Designing a minibinder against a PilZ domain-containing protein

Our target is a PilZ domain-containing protein from Pseudomonadota, or possibly one domain of it: MNFPSTNDFLENFGLEPLEEDPSMAYCRYVKMAPAEELEVDISFSAVADSFQAVLRCSRREVVTLSSEKVRSIKIQNDALGSGVHVVFDIHGVTSEALVKLEPELNIRWWTLRSE

We start from this 63-residue minibinder: GASLTIRYSADGTLSVVYALGNHREEKVFDLAEVPKEELYREIRRAASKFQNAHREEIARASQ

Let's look at the site. The binder's first strand runs alongside the target strand from L105 to T111, joined by backbone hydrogen bonds. The binder's helix covers a largely hydrophobic surface that includes target C57, V62, V63, I90 and W109, with target E37 and R60 offering charges at one end.

All the structures and binding effects we discuss are computed rather than measured, so they may be mistaken. Each step mutates the best design so far, which we call the reference, and is compared with it.

Step 1. We begin with L4G in the binder's strand and S62H at the end of its helix, a pair that underperforms in silico. In the reference, L4 pairs its backbone with target W109, while S62 only grazes target H91. The variant cannot be placed reliably. Glycine may loosen the strand, but we cannot separate the two mutations.

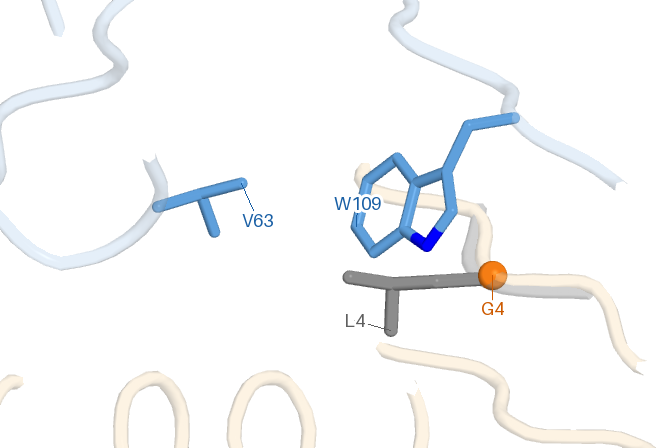
L4G beside target V63 and W109, with the old side chain in gray, the new one in orange and target residues in blue. These views use one predicted model apiece and draw its polar contacts as dashes; the description keeps to bonds found in a majority of the models.

Step 2. Y40L, on the helix, is computed to be neutral. The tyrosine rests against target C57, R60 and V62; leucine keeps C57 and R60 but lets go of V62. The ring appears dispensable, and we keep the starting design.

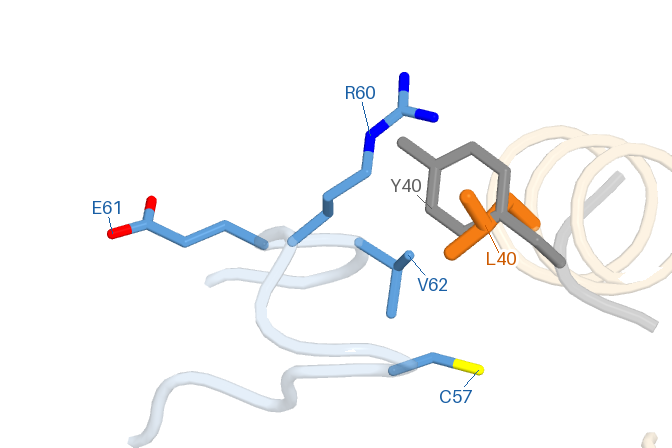
Y40L with target C57, R60, E61 and V62.

Step 3. Together, the strand mutations A2Y and S9R are computed to be strongly unfavorable. Beforehand, A2 shares a backbone hydrogen bond with target T111, and S9 hardly reaches target E104. Afterward, no dependable complex emerges. Either larger side chain might disturb strand pairing, but we have no new contacts to tell us.

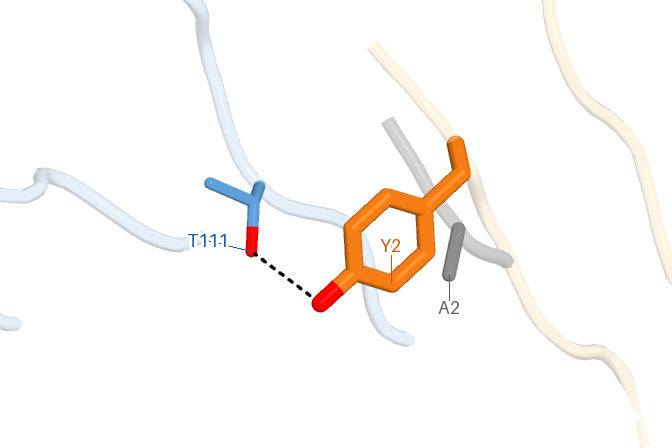
A2Y next to target T111.

Step 4. Also in the strand, I6K with Y8H underperforms by a wide margin in silico. I6 lies against target L55 and Y8 against target P34, and their backbones pair with target I107 and L105. The variant has no convincing placement. Putting charge and polarity into a hydrophobic patch is a plausible cause.

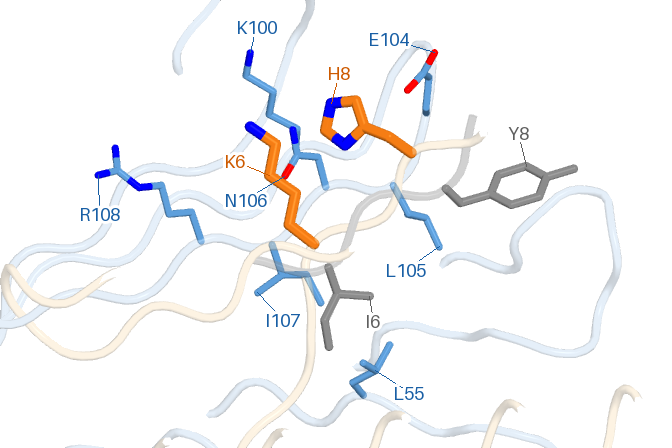
I6K and Y8H overlaid on the reference pose, near target L55, L105 and I107.

Step 5. H54R, on the helix, far outperforms the reference in silico. Histidine touches target I90 and T111 and hydrogen-bonds to target S95. Arginine gives up I90, keeps the others, and adds a hydrogen bond to target S67. Its length and multiple donors probably let it bridge the serines. Elsewhere, binder L4 gains target L65, and binder Y8 trades target P34 for L38. This becomes our reference.

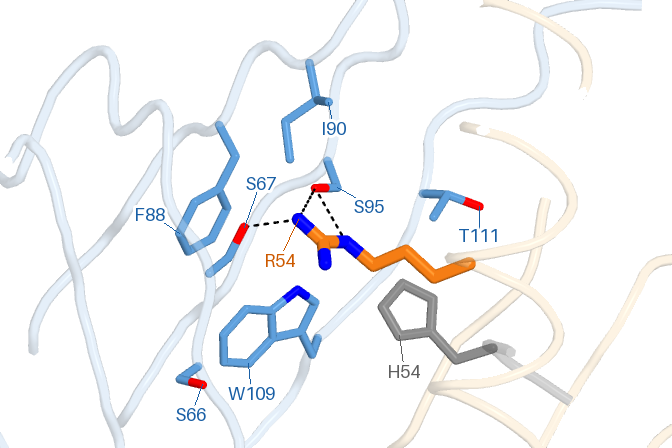
H54R among target S67, I90, S95 and T111.

Step 6. Combining A2L in the strand with Q51Y in the helix is computed to be highly unfavorable. A2 holds target T111 through its backbone, and Q51 leans on target L65. With both enlarged, the binder's position becomes uncertain. Crowding is possible at either site.

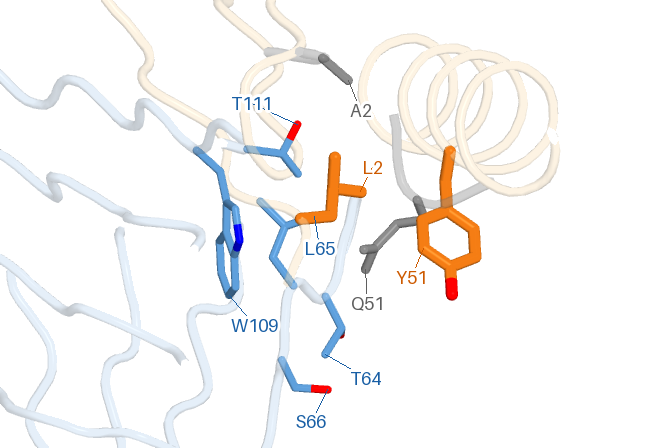
A2L and Q51Y overlaid on the reference pose, near target L65, W109 and T111.

Step 7. Next come Y8F in the strand and L31R in a loop, and this variant outperforms the reference in silico. Without its hydroxyl, the ring keeps target L38 and also meets target L55, while its backbone still pairs with target L105. L31 has no steady partner, whereas R31 touches target L38 and hydrogen-bonds to the backbone of target E36. Binder I6 and A47 lose target L55 and V63, respectively. The gain could reflect a better hydrophobic fit, the loop anchor or both. We carry both forward with H54R.

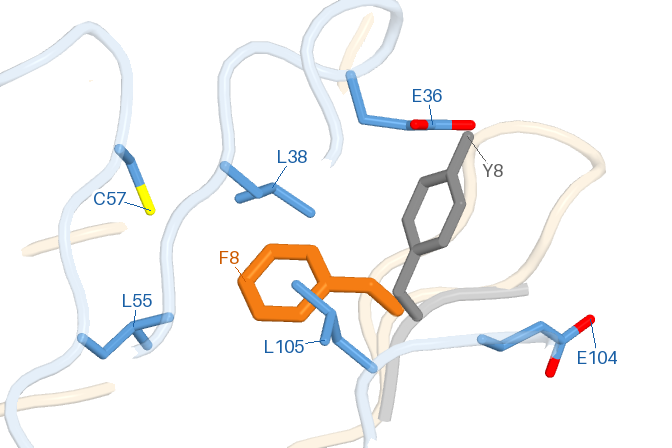
Y8F with target E36, L38, L55 and L105.

Step 8. A2G in the strand, paired with I58F in the helix, is computed to be unfavorable. Glycine still pairs with target T111, though with less hydrogen bonding. Phenylalanine retains target I90 and V93 but loses H91, and binder R54 parts from target S95 and T111. A floppier strand or a ring that displaces the arginine could be responsible.

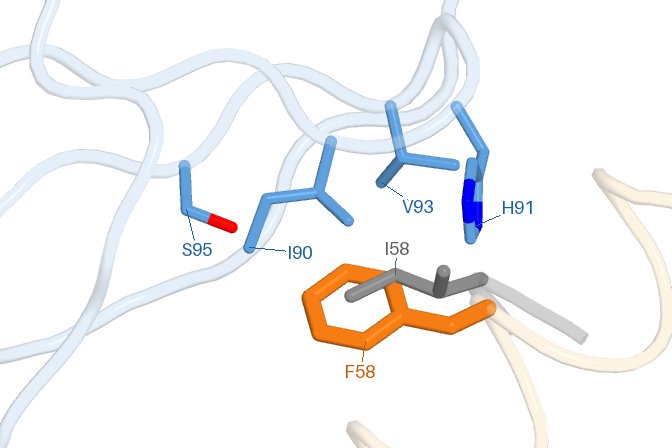
I58F beside target I90, H91, V93 and S95.

Step 9. With R7Q in the strand, the design performs about the same in silico. Both side chains lie against target N106, and glutamine adds hydrogen bonds to target E104 and N106. Binder R31 meanwhile exchanges its contact with target L38 for a salt bridge to target E36. These polar gains may merely replace bonds to water, and R7 stays.

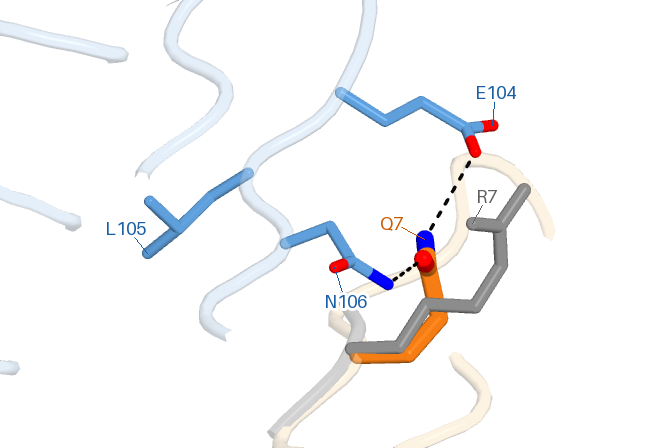
R7Q with target E104, L105 and N106.

Step 10. The loop mutation A10K makes little computed difference. The backbone hydrogen bond to target E104 persists, and lysine additionally lies along target P103 and E104. That extra contact apparently adds little, so we keep alanine.

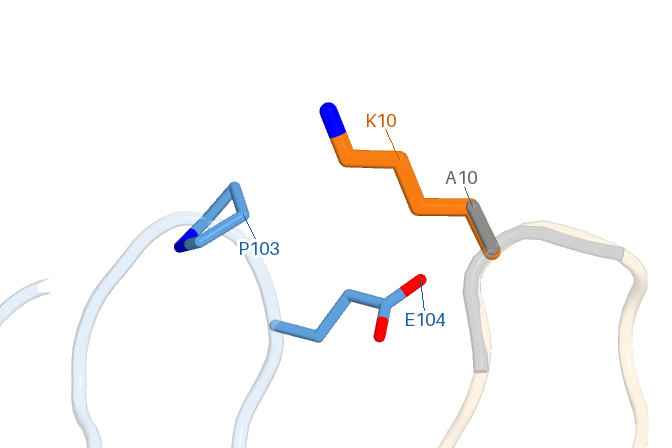
A10K next to target P103 and E104.

Step 11. E57R reverses a charge on the helix and is computed to be neutral. Glutamate touches target V93 and hydrogen-bonds to target T111; arginine keeps V93, drops that bond and reaches target S114. Neither charge seems preferred, and the reference stands.

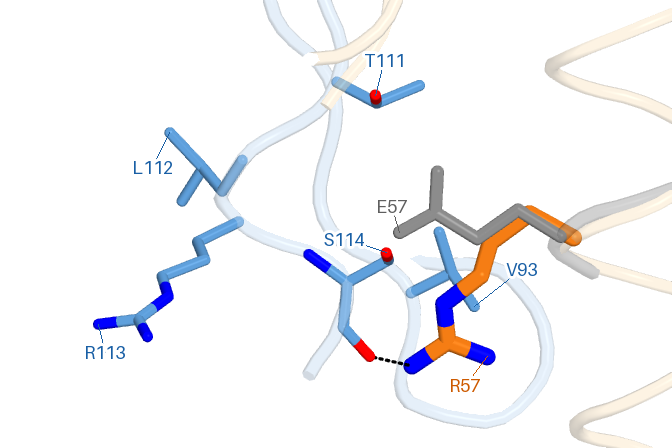
E57R near target V93, T111 and S114.

Step 12. Back in the strand, F8R underperforms severely in silico. Phenylalanine nestles against target L38 and L55, but arginine merely brushes target A35. The binder shifts, and its strand slips by two residues: A2 now pairs with target W109 instead of T111, and L4 with target I107. We can infer that the leucine patch resists a charge, and that filling it helps set the strand's register.

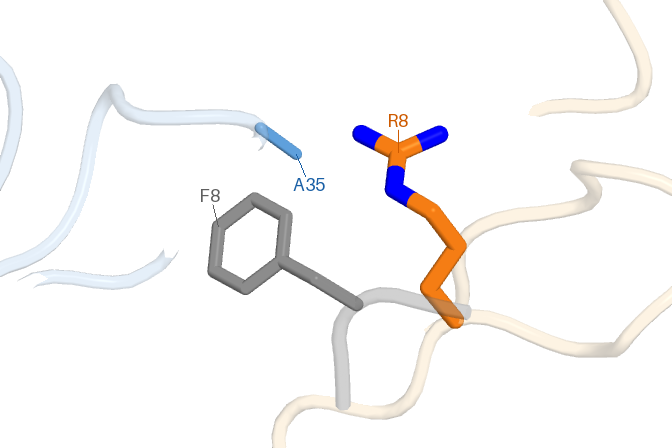
F8R near target A35, with the reference binder overlaid on the variant's pose.

Step 13. The helix mutations I43Y and R54V are computed to be very unfavorable together. I43 sits on target L55, V62 and V63; tyrosine keeps V62 but otherwise turns to target L38 and C57. Valine cannot make arginine's hydrogen bonds to target S67 and S95, and scarcely meets target T111. Binder F8 also loses target L55. Both the missing bonds and the rearranged packing may contribute.

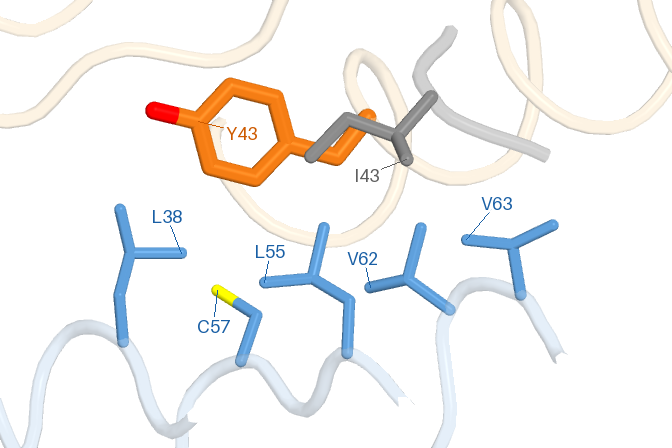
I43Y among target L38, L55, C57, V62 and V63.

Step 14. R7K, in the strand, roughly matches the reference in silico. Lysine rests on target N106 just as arginine does. Since glutamine also serves, this position seems not to need a charge. We retain R7.

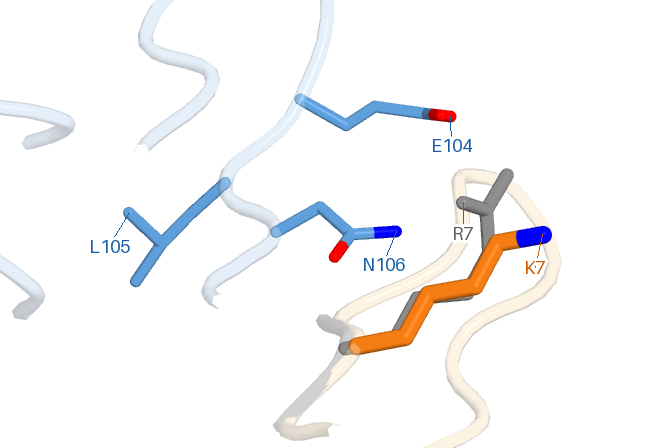
R7K beside target E104, L105 and N106.

Step 15. G1M at the binder's tip, together with F8M, underperforms in silico. G1 only skims target T111, whereas M1 contacts target R113. M8 preserves the backbone pairing and the packing against target L38 and L55, and adds side-chain contact with target L105. The contacts do not explain the decline. A rigid ring may fit better than a flexible chain, but G1M could also be the cause.

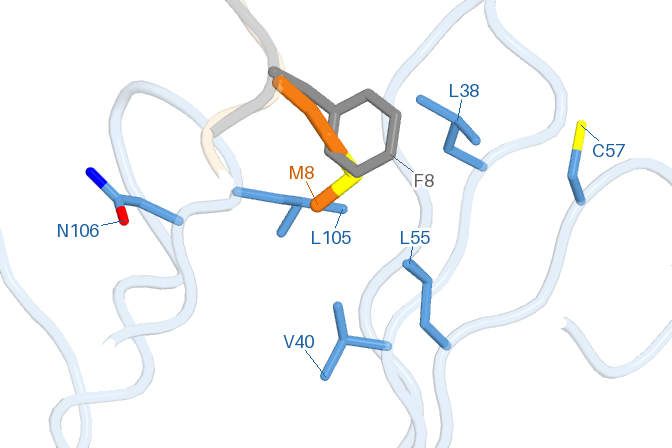
F8M with target L38, L55 and L105.

Step 16. On the helix, Y40E is computed to be neither favorable nor unfavorable. Glutamate still touches target C57 and V62, loses tyrosine's hydrogen bond to the C57 backbone, and forms a salt bridge with target R60. Binder E37 loses its own bridge to that arginine, so the exchange may cancel out. Y40 stays.

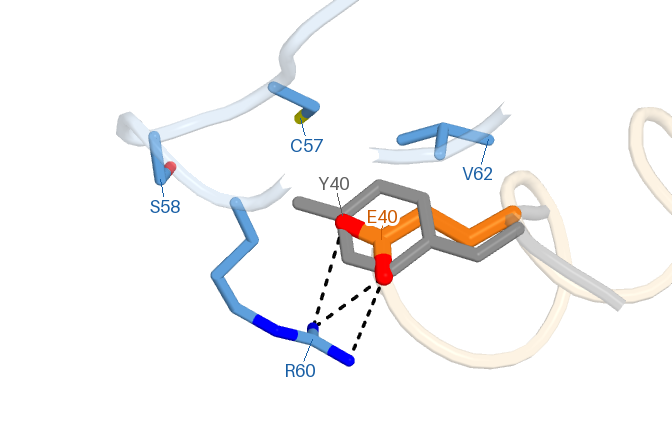
Y40E near target C57, S58, R60 and V62.

Our best design is therefore the one from step 7, which carries Y8F, L31R and H54R and far outperforms the start in silico: GASLTIRFSADGTLSVVYALGNHREEKVFDRAEVPKEELYREIRRAASKFQNARREEIARASQ

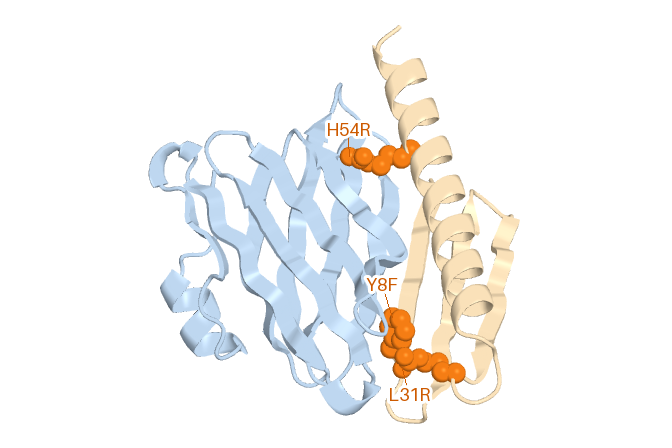
The final complex, with the target in pale blue, the binder in pale orange and side chains that differ from the start as orange spheres.

So what does this target want? The predictions favor a binder strand paired in register with target L105 to T111, with a hydrophobic ring at binder position 8 against target L38 and L55. On the helix, they favor arginine at 54, reaching target S67 and S95, the only gain we can assign to a single mutation. In the modelled complex, binder L4, I43, F50 and I58 supply further hydrophobic packing, and R31 holds the backbone of target E36, although its benefit is only seen together with Y8F.

Binder positions 7, 10, 40 and 57 tolerate the substitutions tried, but extra contacts there bring no clear predicted gain. The clearest thing to avoid is arginine at 8. More tentatively, because the evidence comes from paired mutations, the predictions disfavor glycine in the pairing strand, bulk at 2, lysine at 6, aromatic rings in place of I43 or I58, and a short nonpolar side chain at 54.